Biochemist: The target is an anti-sigma factor antagonist from Actinoplanes: MSFLHEYEGRYPQDDLAPLVMAVRDVDAVVALAGEIDMDNAAQVRQFLDGVLQREQPRNLVIDMGEVTFLGSAGIHALLHCHTNADRLGSRLEIQHIRPQIQQVLEICGVTDMFHVSV

The starting antibody Fv, numbered sequentially along each chain, is: VH: EVQLVESGGGLVQPGGSLRLSCVASGLTFSGYVASWVRQAPGKGLEWVSAISGSSGSTYYSDSVKGRFTISRDSSMNTLYLQMDSLRVEDTAVYFCARHGLTYDDDSGYTPFWFVYWGQGTLVTVSS VL: QSVVTQPPSVSAAPGQKVTISCSGGSFGSNGLFLSWYQQLPGTAPKLLIYDVSKRPSGIPDRFSGSKSGTSATLDITGLQTGDEADYYCGTIDTSNTSMVFGGGTKLTVL

The two are predicted to dock like this:
Amino acid sequence: MSFLHEYEGRYPQDDLAPLVMAVRDVDAVVALAGEIDMDNAAQVRQFLDGVLQREQPRNLVIDMGEVTFLGSAGIHALLHCHTNADRLGSRLEIQHIRPQIQQVLEICGVTDMFHVSV
Amino acid sequence: EVQLVESGGGLVQPGGSLRLSCVASGLTFSGYVASWVRQAPGKGLEWVSAISGSSGSTYYSDSVKGRFTISRDSSMNTLYLQMDSLRVEDTAVYFCARHGLTYDDDSGYTPFWFVYWGQGTLVTVSS
Amino acid sequence: QSVVTQPPSVSAAPGQKVTISCSGGSFGSNGLFLSWYQQLPGTAPKLLIYDVSKRPSGIPDRFSGSKSGTSATLDITGLQTGDEADYYCGTIDTSNTSMVFGGGTKLTVL
């Protein structure tokens, strides 16, 4: 069962679903949308682990342009993903992060680990 | 030996200014989040300000925003707090603190907050 | 501007267990990396617990932390007279991009 279509452009910008995850046909790109908290962080972690294991990409790109909230459980899921990517020789990059989410990562002191880009 | 040493506290009148310094040895401010935390006499801890390690972005509590400026000099391994327009309620011991990042084989990297603390420097705002 | 509430004081005899609570809206989905600090009289705070339940090296396992919903607890078992101190919880509040401490709890060992 796939979570969504390859690209989430069919969902509204104000997506009422709390979490959206999709693998794009671009090299190992994952798009996340909505709020990431303790209710869904395990699903995010399992999804990203699966992408890393199946695709074994050189780069795993996480597009967070539609993520509106990132709790500590979500940050732990991303840190877990970073650790697993590093062990597999994959590079992790976060793209299109909203300013409020970027500020959260900065005050947490983890921004450099994720190679955050616009 | 890891040490953070604050200085620059003292007695100042309301409306005055002070600059606090915190010199680190055995650890670096470069690349790490660092903060000022204060404690009024007989009261609890209150976060004042933080500076990010990578971008140098600054963050302030509402109580000091617009009056205090946090900065860092990496060449001197020193954190600063410029305090302007001081008020009686700013009277406190001011602690320098640095965020850390730990790693273990099971969890990987995990940030942890206010790992290293200085001894504090007393600021008294009184006429 | 988040309020984090702790009981102002707790007490127990040596060898007993105490539980110190920490609660507030900033601990739900908005709070990050909840930590506990010990402040012995006349000293700077010391990190006891980070990330809810993890202990830094050198902290004995009679100190433990947990979280449920918007509430967190620090448990101290085998209470010793040297544990008499002020205890603070702290977290990062994502709503305001700020760091927040609880009001503190004075532990008296009788």

How does it sit?

Structural biologist: Every structure and outcome here is predicted, and none is measured. Heavy-chain S55, S57 and Y59 hydrogen-bond to target E106, while heavy-chain CDR3 covers target V110 and M113. Light-chain CDR3 meets target V104, I107 and C108, and light-chain L32 and F33 lie against the target helix around I75.

Biochemist: True or false: the first step, heavy-chain S57H with light-chain L32F, strengthens binding.

Structural biologist: False; predicted binding is essentially unchanged. The histidine preserves serine's hydrogen bond to target E106. The phenylalanine stays on target S72 but trades G71 and I75 for A73 and H76, apparently an even exchange.

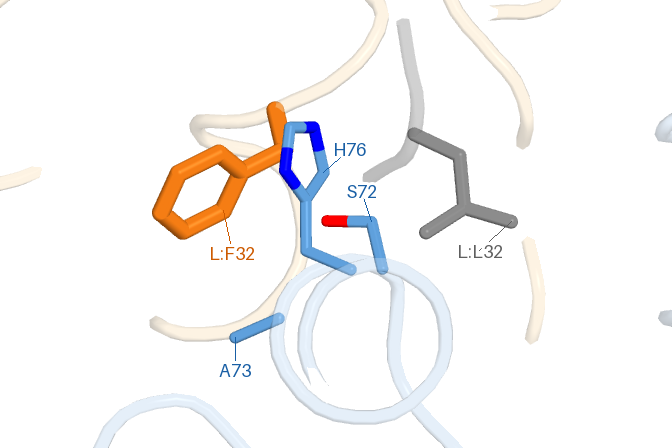
Light-chain L32F near target S72, A73 and H76, with the old binder overlaid on the new pose, the old side chain gray, the new orange and target residues blue. Only one of the repeated predictions is pictured each time, with dashes for its possible hydrogen bonds; the discussion ignores those that don't recur across predictions.

Biochemist: Heavy-chain S55Y with light-chain T94I would impair recognition. True?

Structural biologist: Not true; modelled recognition stays steady. The tyrosine gives up a hydrogen bond to target E106, instead resting against E106 and T111 and bonding to the V116 backbone. Light-chain position 94 moves from target V104 to F69. Neither mutation is kept.

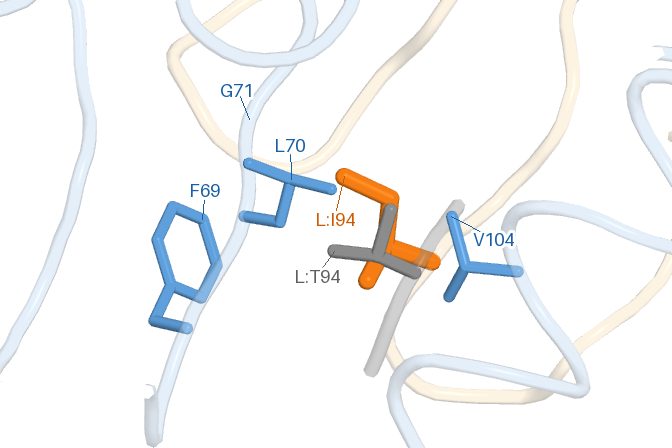
Light-chain T94I beside target F69, L70, G71 and V104.

Biochemist: Does heavy-chain V33I with light-chain D51A undermine what the baseline does well?

Structural biologist: Yes, severely, in the prediction. The valine only grazes target E106, I107 and G109, while the aspartate hydrogen-bonds to target H76, which alanine's side chain cannot do. No reliable pose emerges, so the cause remains uncertain.

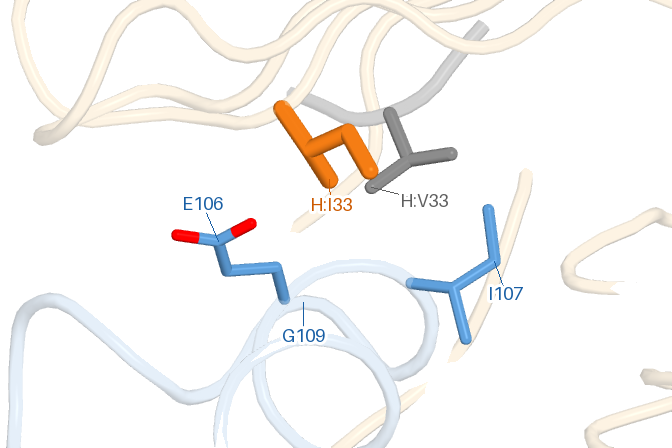
Heavy-chain V33I near target E106, I107 and G109.

Biochemist: True or false: heavy-chain L101M and Y109K strengthen binding.

Structural biologist: False; computed binding hardly moves, and the baseline stands. Both positions still touch target M113, but lysine lacks the ring's contact with target H82. New polar contacts, including a salt bridge from heavy-chain D106 to target R45, may compensate.

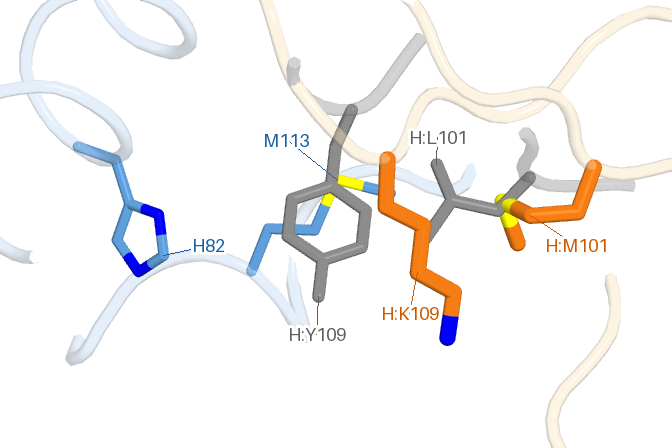
Heavy-chain Y109K and L101M with target H82 and M113.

Biochemist: Light-chain L32Q and F33S would impair recognition. True?

Structural biologist: True, predicted recognition is greatly impaired. The original pair covers target G71, S72, I75, H76 and C108, and the mutant cannot be placed with confidence. Polar replacements probably suit this partly nonpolar surface poorly, though their effects cannot be separated.

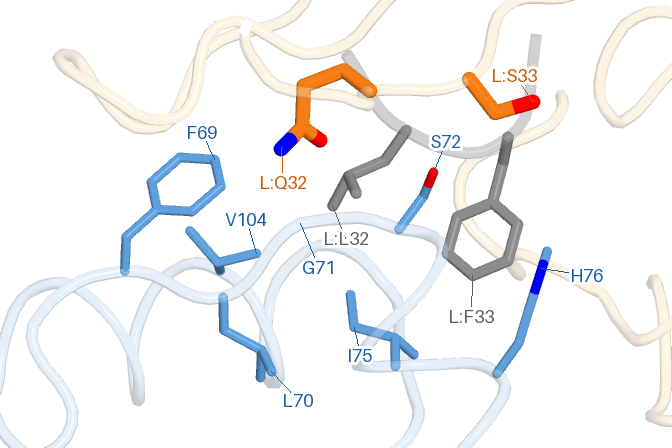
Light-chain L32Q and F33S near target G71, S72, I75 and H76.

Biochemist: Do heavy-chain S52R and S107E undermine the baseline?

Structural biologist: Yes, the prediction is far worse. Heavy-chain S52 sits against target E106, and heavy-chain S107 brushes target T83. Arginine might seem a natural partner for glutamate, but larger, charged residues may not fit here. Without a dependable pose, that is conjecture.

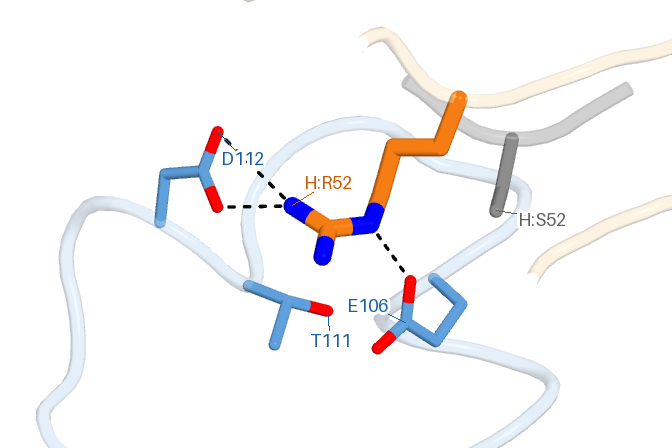
Heavy-chain S52R beside target E106, T111 and D112.

Biochemist: True or false: heavy-chain H99T with light-chain G31I strengthens binding.

Structural biologist: True, predicted binding improves, and this becomes the baseline. Histidine's hydrogen bond to the target C108 backbone disappears, and neither new residue holds a steady contact. The benefit may be indirect: heavy-chain S54 gains a backbone hydrogen bond to target D112, and light-chain I92 reaches target I107.

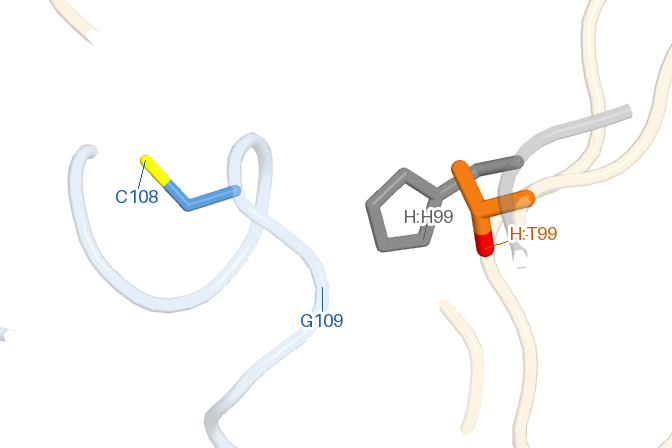
Heavy-chain H99T near target C108 and G109.

Biochemist: Heavy-chain G53H and S55Y would impair recognition. True?

Structural biologist: True, modelled recognition is impaired. The histidine, like the glycine, merely skims target D112. The tyrosine again replaces a hydrogen bond to target E106 with packing, this time without bonding to V116, and light-chain T97 leaves target I107. Since S55Y was tolerated in an earlier pairing, it cannot simply take the blame.

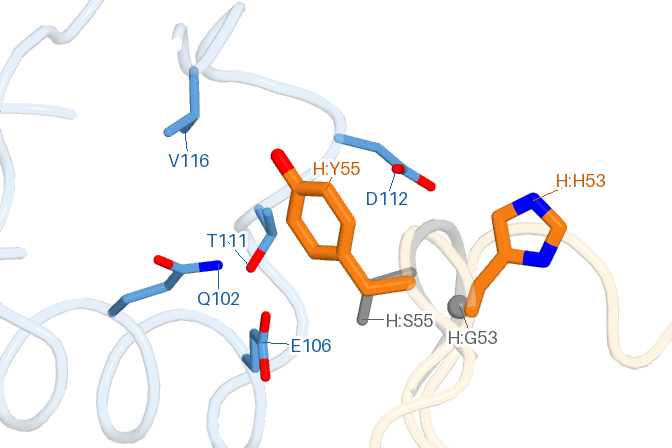
Heavy-chain S55Y and G53H near target E106, T111, D112 and V116.

Biochemist: Does heavy-chain D106K with light-chain I92M undermine the baseline?

Structural biologist: Yes, by a large predicted margin. Methionine keeps isoleucine's contacts with target I107 and C108, but lysine loses aspartate's backbone hydrogen bond to target H80. Heavy-chain P111 also leaves target V110, so the charge reversal may unsettle that binder loop, although this step does not isolate it.

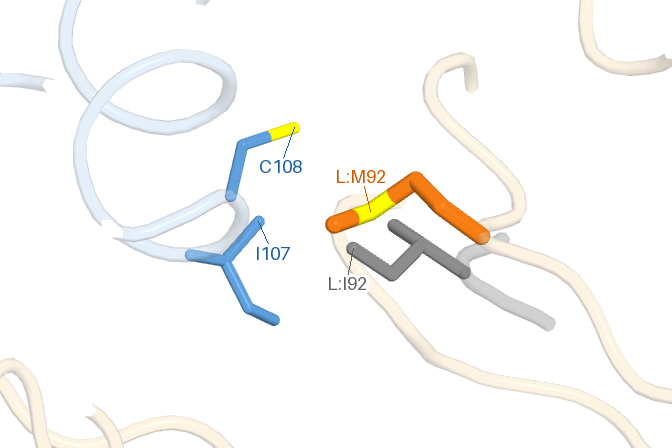
Light-chain I92M with target I107 and C108.

Biochemist: True or false: heavy-chain V33L with light-chain F33H strengthens binding.

Structural biologist: False; expected binding gets much weaker, with no trustworthy pose. The phenylalanine spans target S72, I75, H76 and C108, where a more polar ring may serve poorly. Yet both steps that enlarge heavy-chain V33 fare badly, so crowding near target I107 is also possible.

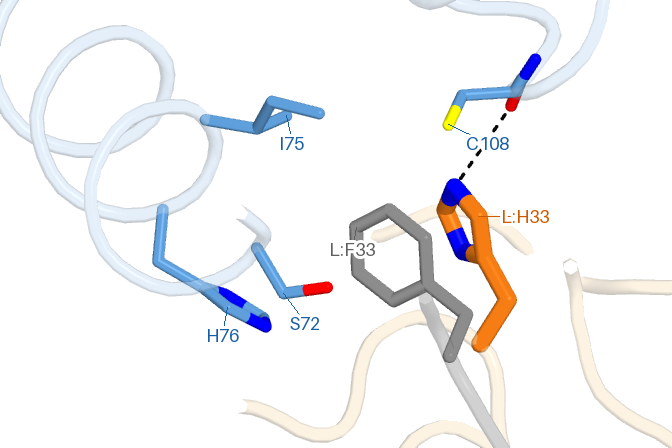
Light-chain F33H beside target S72, I75, H76 and C108.

Biochemist: Heavy-chain Y103A and P111W would impair recognition. True?

Structural biologist: True, computed recognition suffers heavily. Alanine loses the tyrosine's contact with target T83. Proline rests on target V110, whereas tryptophan, for all its size, only grazes V110 and C108. Proline's rigid ring may help shape the loop.

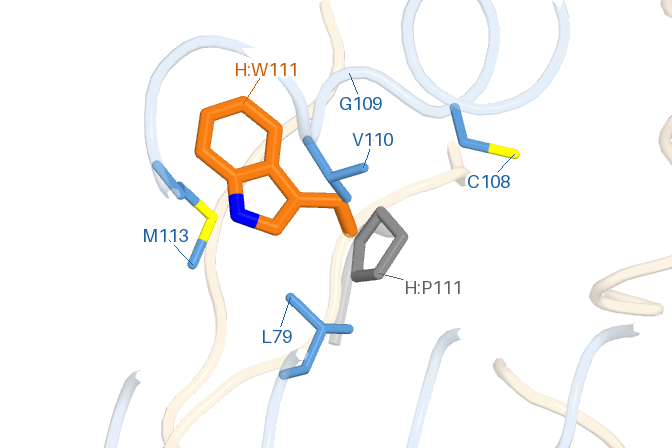
Heavy-chain P111W near target L79, C108, V110 and M113.

Biochemist: Does heavy-chain W113L with light-chain T97V undermine the baseline?

Structural biologist: No, it is predicted to build on it, and both mutations carry forward. The tryptophan by now scarcely reaches target I107, and leucine makes no stable contact. Valine swaps threonine's hydroxyl for a methyl and touches target Q103 as well as I107, plausibly a better match for that nonpolar spot. Either mutation could be responsible.

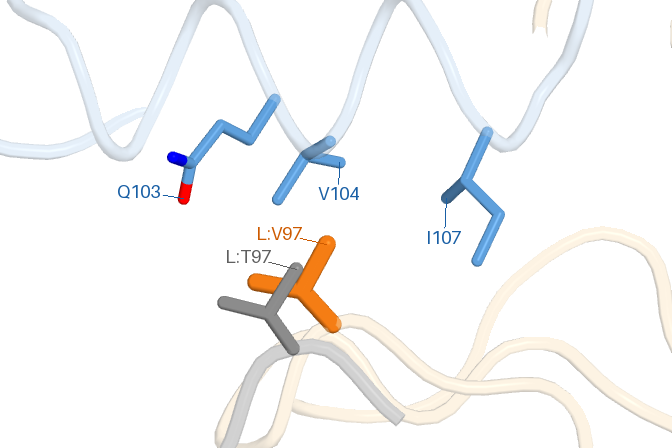
Light-chain T97V with target Q103, V104 and I107.

Biochemist: True or false: heavy-chain F112L with light-chain T94I strengthens binding.

Structural biologist: True, modelled binding improves, giving a new baseline. Heavy-chain position 112 has no lasting target contact either way. The isoleucine keeps target V104 and adds G71 and S72, while the backbones of light-chain S29 and I31 bond to target S72. Earlier, T94I moved to target F69 with no net gain, so its value probably depends on its surroundings.

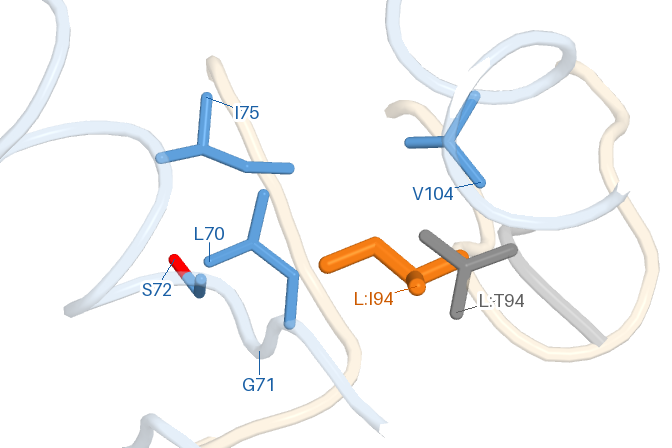
Light-chain T94I near target G71, S72 and V104.

Biochemist: Heavy-chain Y59Q with light-chain D51E would impair recognition. True?

Structural biologist: Not true; predicted recognition holds steady, and the baseline stays. Glutamine retains target I107 but loses Q103 and the hydrogen bond to E106. The longer glutamate reaches target H76 more fully, and light-chain S29 bonds to target D37, perhaps offsetting those losses.

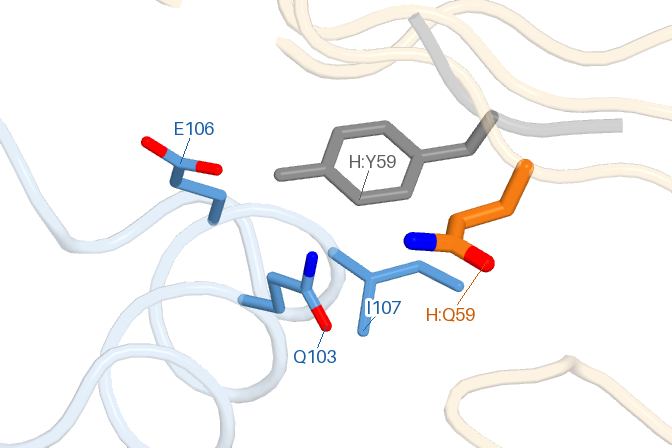
Heavy-chain Y59Q beside target Q103, E106 and I107.

Biochemist: Which design comes out best?

Structural biologist: The one with heavy-chain H99T, F112L and W113L plus light-chain G31I, T94I and T97V. It is predicted to be far better than the start, with a confidently modelled interface: VH: EVQLVESGGGLVQPGGSLRLSCVASGLTFSGYVASWVRQAPGKGLEWVSAISGSSGSTYYSDSVKGRFTISRDSSMNTLYLQMDSLRVEDTAVYFCARTGLTYDDDSGYTPLLFVYWGQGTLVTVSS VL: QSVVTQPPSVSAAPGQKVTISCSGGSFGSNILFLSWYQQLPGTAPKLLIYDVSKRPSGIPDRFSGSKSGTSATLDITGLQTGDEADYYCGTIDISNVSMVFGGGTKLTVL

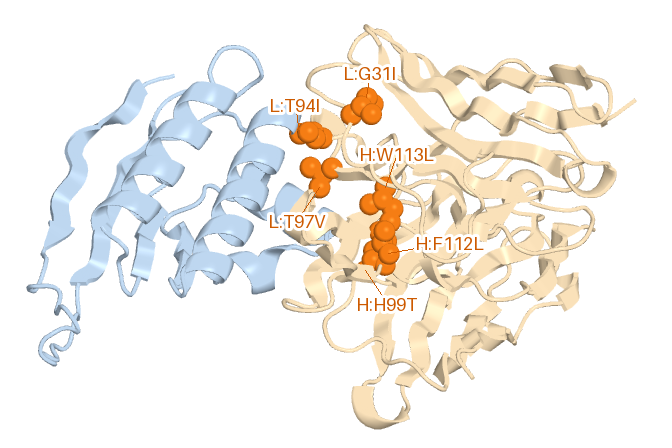
The final complex, with the target pale blue, the binder pale orange and side chains that differ from the start as orange spheres.

Biochemist: So what does this target want from a binder?

Structural biologist: The predictions favor nonpolar cover for target V104, I107 and C108, supplied by light-chain I92, I94, V97 and M99. They also favor sizeable hydrophobic residues at light-chain 32 and 33, against the target helix from S72 to L79. Heavy-chain S55, S57 and Y59 offer hydrogen bonds to target E106, though each can be replaced in some pairing. Heavy-chain L101, Y109 and P111 cover target M113 and V110, with other long side chains tolerated at the first two.

Because the mutations come in pairs, the warnings are tentative. The predictions argue against polar residues at light-chain 33, extra bulk at heavy-chain 33, 52 or 111, and charge reversal at heavy-chain 106.